# Shaping a nanobody against a Methanospirillum plasmid stabilization protein

The target is a Methanospirillum protein annotated as part of a plasmid stabilization system. The site combines a strand surface, carrying threonine, histidine, tyrosine and aliphatic side chains, with neighbouring helices and loops.

Target sequence: MYTLHYSNHAKRALKNLDHQVGKRIYQILESIKENPRAHIEEMKRPKGAEILYKYRIGEYRVIMSLYDNELVVLVIDIGPRRIIYKKYGGKG

Starting nanobody (VHH): QVQLQESGGGLVQAGGSLRLSCKASGIILSRVATTWYRQAPGKERELVALITSDGRTLTVDSVKGRFTISRDNVQNTVYLEMNNLKPEDTAVYYCNADYQRTFEDYWGQGTQVTVSS

Computed backbone of the complex, before any changes:
Amino acid sequence: MYTLHYSNHAKRALKNLDHQVGKRIYQILESIKENPRAHIEEMKRPKGAEILYKYRIGEYRVIMSLYDNELVVLVIDIGPRRIIYKKYGGKG
Amino acid sequence: QVQLQESGGGLVQAGGSLRLSCKASGIILSRVATTWYRQAPGKERELVALITSDGRTLTVDSVKGRFTISRDNVQNTVYLEMNNLKPEDTAVYYCNADYQRTFEDYWGQGTQVTVSS
Repeated sequence: MYTLHYSNHAKRALKNLDHQVGKRIYQILESIKENPRAHIEEMKRPKGAEILYKYRIGEYRVIMSLYDNELVVLVIDIGPRRIIYKKYGGKG
Repeated sequence: QVQLQESGGGLVQAGGSLRLSCKASGIILSRVATTWYRQAPGKERELVALITSDGRTLTVDSVKGRFTISRDNVQNTVYLEMNNLKPEDTAVYYCNADYQRTFEDYWGQGTQVTVSS
């Protein structure tokens, strides 16, 4: 079973959301950690960029790195769709 | 109340080794996640390695095979062993301890690592 680790930036992003929205996102992420690969999608990125994954929760996107050997999901960022795709260079 | 104190930085030649320590008081490191971040001049602070409360470790690709994170629960200290150091590893290294359920976190003041070519 994977464990989730929230980066410092992801923690702040969750805390800055409306309380109910942040709580819902947190609960959903805790539920997918049993089998994250069944839920997340690889993000289209520029050539040479590190591999990142996304998960869609309504208008929000969660950006993650996945470490299969360590059984860790690193939650990198959380935000509205437009901000996330501008920041990470994936398709809109 | 909670204090994290980094030590072990310094000047070292390329190919050399250093061991950083993050000694904690007022917080039990086996109950939190502990992360090493680094910040080079003109760059954003970046995650380097972490150890979870249950002892899982990871290192980012740029340092994989060269850096090892570990924790001594008796000394309440987290270590970063850095081998085969390169000039691009030059940065201030920061220890961060955080409660992943509540997101309350604490930072040390940082320790400078300088790798000369």

Residues are numbered sequentially along each chain, not by an antibody scheme. All structures here are predicted, and every outcome comes from scoring their interfaces rather than from measurement.

At the start, the nanobody's CDR2 lies against the target's strands, while CDR3 reaches toward its Lys11, Leu14 and Tyr26. Each design makes one edit to the parent, meaning the best design so far.

## CDR2 and the target's strands

What happens when the binder's Arg56 is changed to Gln?

The design ranks far worse. In the parent, Arg56 hydrogen-bonds to the backbone of the target's Met1 and Leu71 and lies against its Thr3 and Val72. With glutamine, the binder cannot be placed with confidence, so there are no new contacts to compare. Glutamine is shorter and neutral, which suggests that arginine's reach and its several hydrogen-bond donors help hold CDR2 in place.

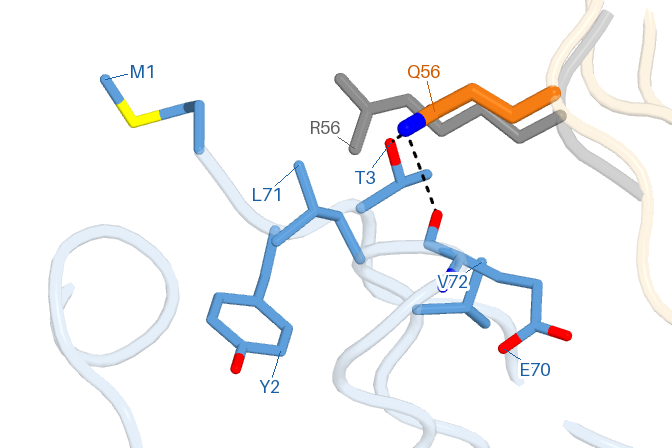
The Arg56 to Gln edit near the target's Met1, Thr3, Leu71 and Val72, with the old side chain in gray, the new one in orange and target residues in blue. Here and below, any dashes link polar atoms that lie close in one sampled model; the description keeps to bonds found in a majority of the models.

How does Leu50 to Phe, also in CDR2, compare with the parent?

It ranks about the same. Leucine rests against the target's His5, and phenylalanine keeps that contact while reaching Val72. Meanwhile, the binder's Leu47 loses the target's Leu74, and its Leu58 loses Val72. The larger nonpolar side chain seems to redistribute the packing without adding to it, and Leu50 stays.

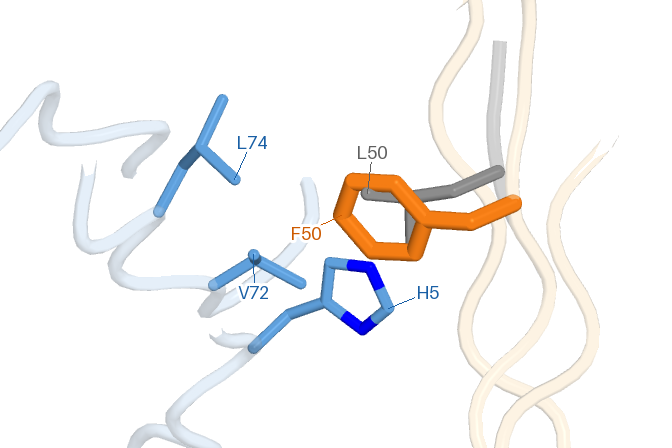
Leu50 to Phe, shown with the target's His5, Val72 and Leu74.

What does the CDR2 edit Thr57 to Arg do?

The modelled interface improves. Both threonine and arginine only graze the target's Glu70, so the contacts do not explain the gain. A longer-range attraction between the new positive charge and that glutamate is possible, but no salt bridge appears. Arg57 is carried forward in the new parent.

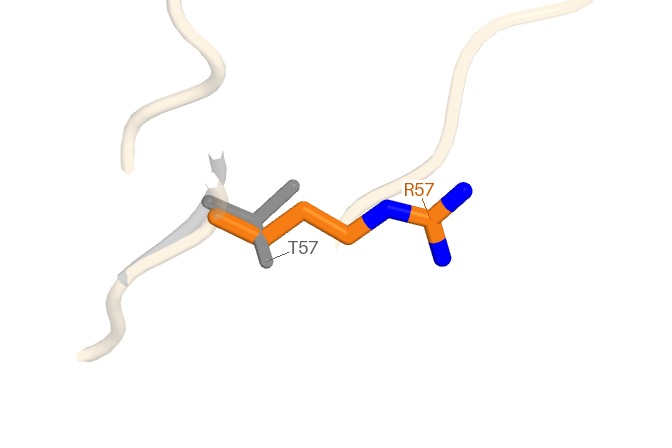
Thr57 to Arg, with no target residue close enough to be drawn.

## CDR3 and the helices

What follows from changing Asn96 to Lys in CDR3?

This design ranks worse. Asparagine just brushes the target's Lys11, and lysine just brushes its Asn8. The larger changes are elsewhere: the binder's Tyr37 loses its packing and backbone hydrogen bond with Asn8, and its Thr35 loses a hydrogen bond to the target's His5. A new contact between the binder's Leu58 and the target's Glu70 does not compensate. A long, positive side chain near Lys11 may unsettle the framework contacts around it.

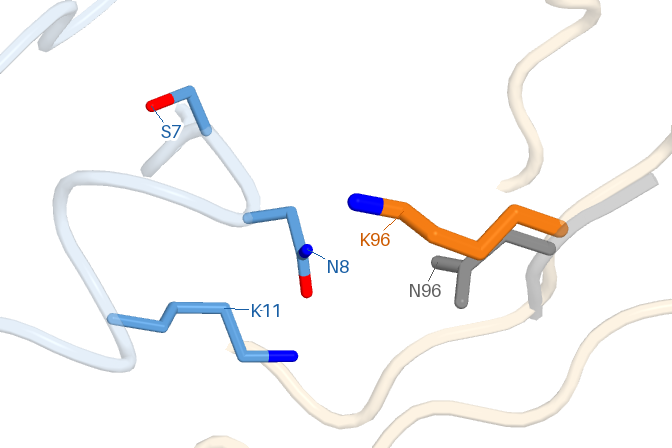
Asn96 to Lys, shown with the target's Ser7, Asn8 and Lys11.

Further along CDR3, how does Arg101 to Tyr fare?

The modelled interface deteriorates. Either residue makes only marginal contact with the target's Tyr26, so the new ring finds no real stacking partner. The binder's Asp98 gains packing against the target's Lys11, while its Phe103 loses the target's Lys15. Replacing a flexible, positive side chain with a ring may shift the loop, though the contacts leave the cause uncertain.

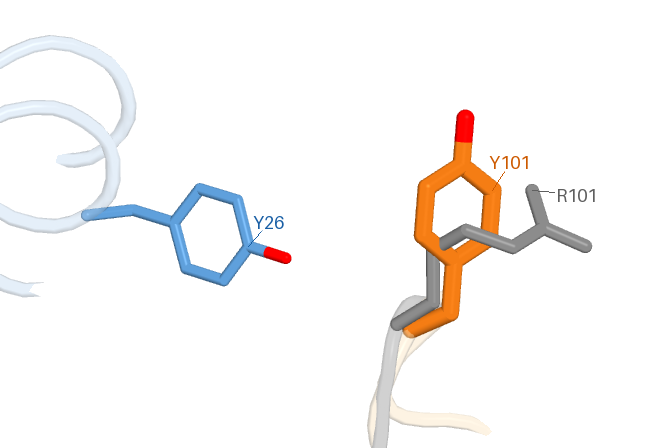
Arg101 to Tyr beside the target's Tyr26.

## Around Val72, Thr3 and Tyr26 of the target

What is the effect of Leu58 to Phe in CDR2?

It ranks worse than the parent. Leucine sits against the target's Tyr67 and Val72. Phenylalanine keeps Tyr67 but trades Val72 for Leu74. Both side chains are hydrophobic, so shape is the likely issue, with a flat ring fitting this patch less well than a branched aliphatic group.

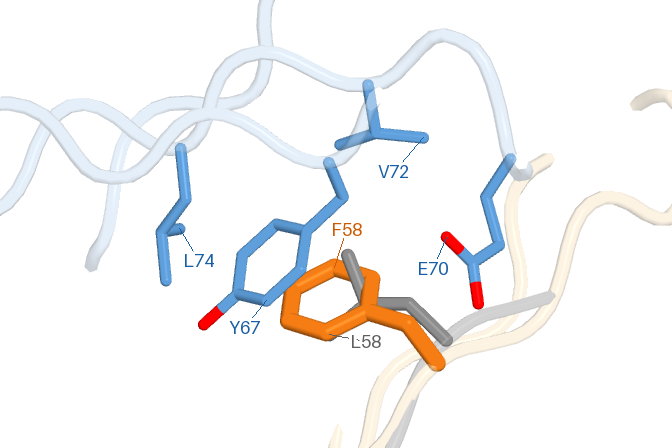
Leu58 to Phe among the target's Tyr67, Glu70, Val72 and Leu74.

Where does the CDR2 edit Thr52 to Ser leave the design?

The ranking is worse. Threonine lightly touches the target's Thr3 and Val72, whereas serine, lacking the methyl group, keeps no consistent contact. The binder's Leu58 also slips from the target's Val72 to Leu74. Even a little nonpolar bulk at position 52 may help seat the loop.

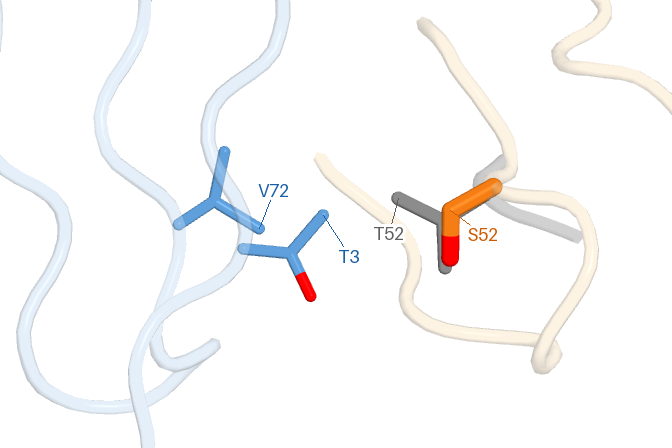
Thr52 to Ser, shown with the target's Thr3 and Val72.

Back in CDR3, what comes of Arg101 to Lys?

The ranking is essentially unchanged, and the parent is kept. Like arginine, lysine hardly reaches the target's Tyr26. Since lysine is tolerated and tyrosine is not, positive charge or flexibility may matter more here than any particular contact.

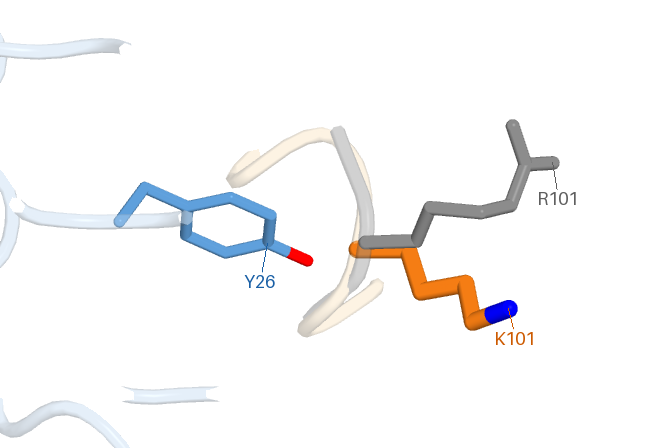
Arg101 to Lys beside the target's Tyr26.

How does the CDR2 edit Leu50 to Tyr turn out?

It ranks far worse. Leucine packs against the target's His5, but the tyrosine design yields no reliable binding arrangement. Tyrosine differs from the tolerated phenylalanine only by a hydroxyl group. That group may lack room, or may be buried without a hydrogen-bond partner.

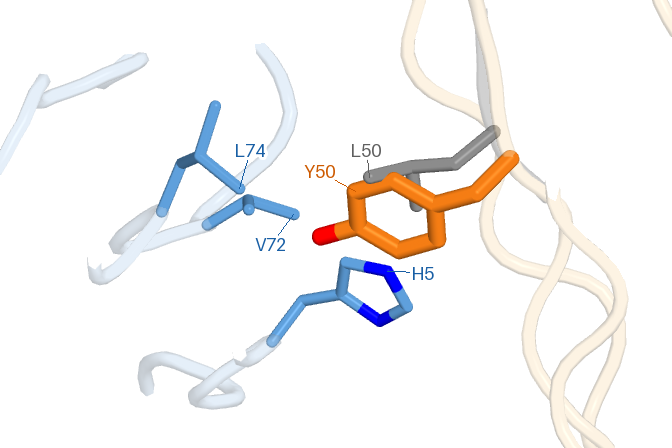
Leu50 to Tyr, shown with the target's His5, Val72 and Leu74.

What does Asp54 to Glu change in CDR2?

The modelled interface holds about level. Aspartate only skims the target's Thr3, and the longer glutamate hydrogen-bonds to it. However, the binder's Thr35 loses its hydrogen bond to the target's His5. The gain and loss may cancel, and the edit is not kept.

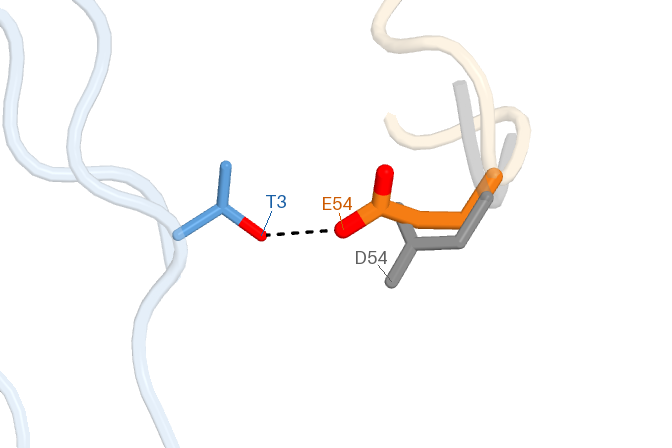
Asp54 to Glu beside the target's Thr3.

What happens with Leu58 to Ile in the same loop?

This design ranks better. Isoleucine retains leucine's contacts with the target's Tyr67 and Val72 and also packs against Glu70. The two side chains are the same size, but isoleucine branches closer to the backbone. That shape appears to cover more of the patch while keeping Val72, which phenylalanine gives up. Ile58 joins Arg57 in the parent.

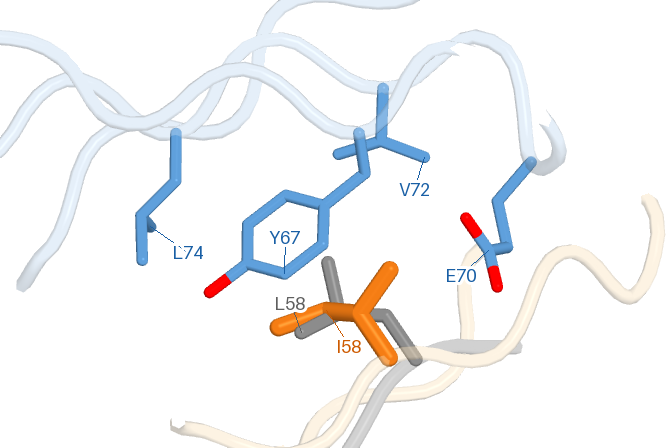
Leu58 to Ile among the target's Tyr67, Glu70, Val72 and Leu74.

## The target's Lys11

How does Asp105 to Glu in CDR3 compare?

There is no real change in rank. Aspartate forms a salt bridge with the target's Lys11, and glutamate forms one too. The flexible lysine can probably meet a carboxylate at either length. The parent keeps Asp105.

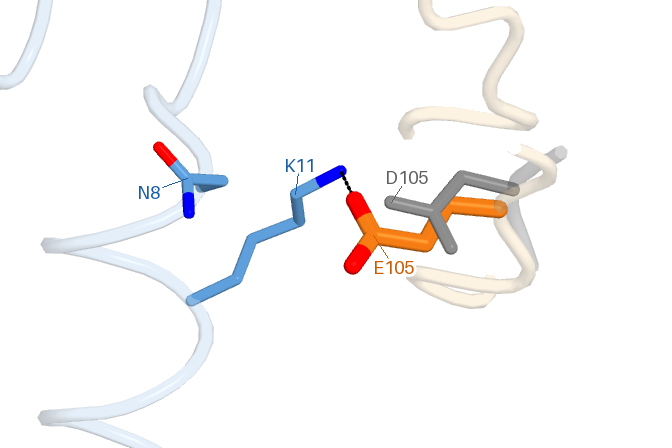
Asp105 to Glu, shown with the target's Asn8 and Lys11.

And what of Asp105 to Val?

The modelled interface deteriorates. The salt bridge disappears, leaving valine in only faint contact with the target's Asn8 and Lys11. The binder's Gln100 gains a hydrogen bond to the target's His5, but this is not enough. Together with the glutamate result, this points to negative charge as the useful feature at position 105.

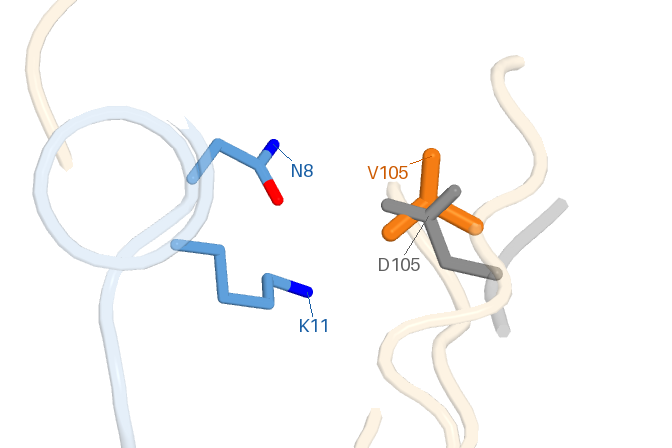
Asp105 to Val, shown with the target's Asn8 and Lys11.

## The target's His5, Tyr26 and Thr3

What results from Leu50 to His in CDR2?

The design ranks far worse. Histidine leaves leucine's partner, the target's His5, for Leu74, and contacts shift widely. The binder's Thr52 takes up His5, its Arg56 swaps a backbone hydrogen bond from the target's Met1 to Glu70, and its Asp61 backbone bonds to the target's Glu50. In CDR3, Phe103 loses the target's Tyr6 and Tyr26.

Phenylalanine is tolerated at this position, while tyrosine and histidine are not. The likely problem is therefore a polar group, more than the ring itself.

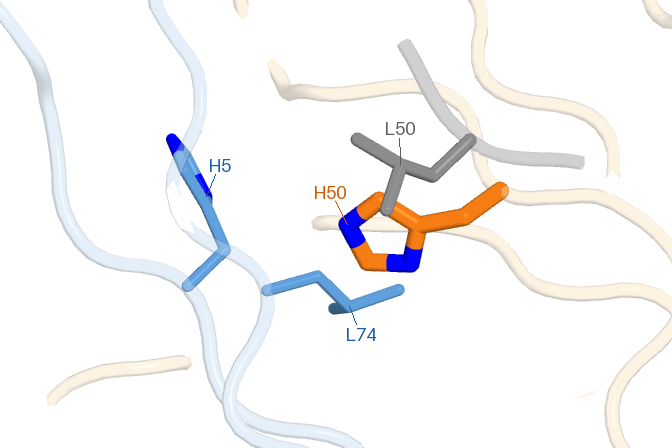
Leu50 to His, shown with the target's His5 and Leu74.

How does Arg101 to Lys fare now that the parent carries Ile58?

Once again it ranks about level. Both CDR3 side chains stay at the fringe of the target's Tyr26, so the two positive residues look interchangeable in either parent. Arg101 remains.

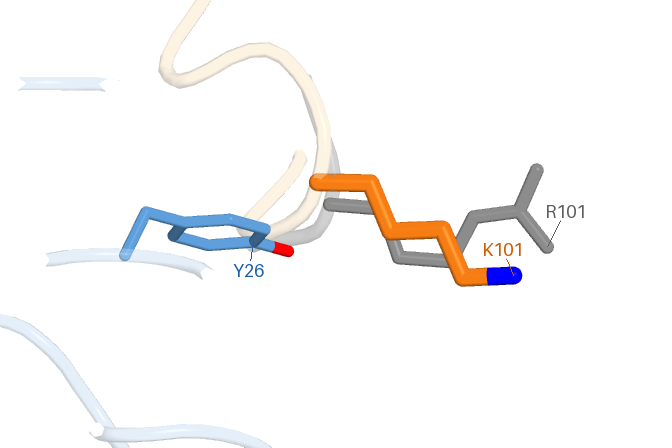
The Arg101 to Lys edit, drawn with the target's Tyr26.

What does Thr52 to Leu do in CDR2?

The modelled interface improves, and the edit is kept. Where threonine only grazes the target's Thr3 and Val72, leucine packs against Thr3. The binder's Arg56 gives up the target's Val72 and Met1 backbone and bonds to the Glu70 backbone instead. In the framework, Glu44 gains a salt bridge with the target's Lys87.

The order of serine, threonine and leucine suggests that nonpolar bulk helps at position 52, although the accompanying shifts may share in the gain.

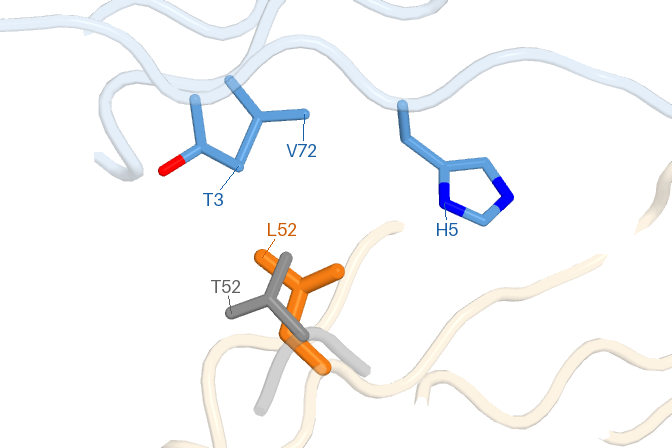
Thr52 to Leu, shown with the target's Thr3, His5 and Val72.

## The whole interface

The best design carries Thr52 to Leu, Thr57 to Arg and Leu58 to Ile, all in CDR2. It ranks far better than the starting nanobody, and its interface is predicted with confidence.

Final nanobody: QVQLQESGGGLVQAGGSLRLSCKASGIILSRVATTWYRQAPGKERELVALILSDGRRITVDSVKGRFTISRDNVQNTVYLEMNNLKPEDTAVYYCNADYQRTFEDYWGQGTQVTVSS

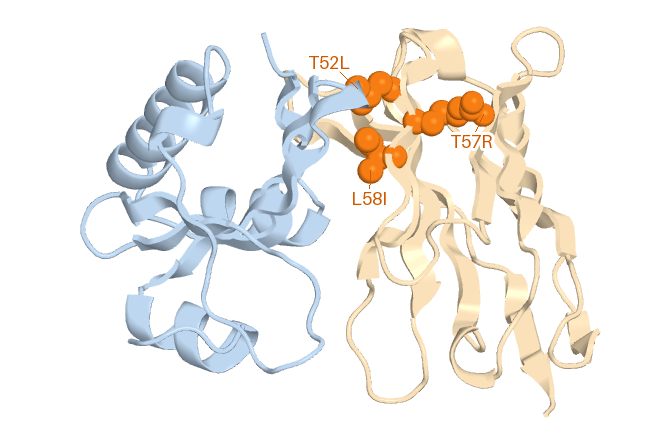
The final complex, with the target in pale blue, the binder in pale orange and the side chains that differ from the start as orange spheres.

## What this target wants from a binder

Along the target's strands, the predictions favor nonpolar side chains of well-matched shape: binder Leu50 against His5, Leu52 against Thr3, and Ile58 across Tyr67, Glu70 and Val72. They also favor keeping Arg56, which in the final model hydrogen-bonds to the target's Thr3 and to the backbone of Glu70 and Leu71. Arginine is preferred over threonine at binder position 57, for reasons the contacts do not show.

On the helical side, the predictions favor an acidic residue at binder position 105, joining Asp98 at the target's Lys11, and either arginine or lysine at 101. The binder's Phe103 covers the target's Tyr6, Lys11, Leu14 and Tyr26, its Tyr37 and Trp107 meet Asn8, and its Leu47 meets Leu74. These contacts are present in both the starting and final models, but no edit tests them directly.

The computed penalties are largest for glutamine at binder position 56 and a polar ring at 50. The predictions also disfavor serine at 52, phenylalanine at 58, lysine at 96, tyrosine at 101 and valine at 105.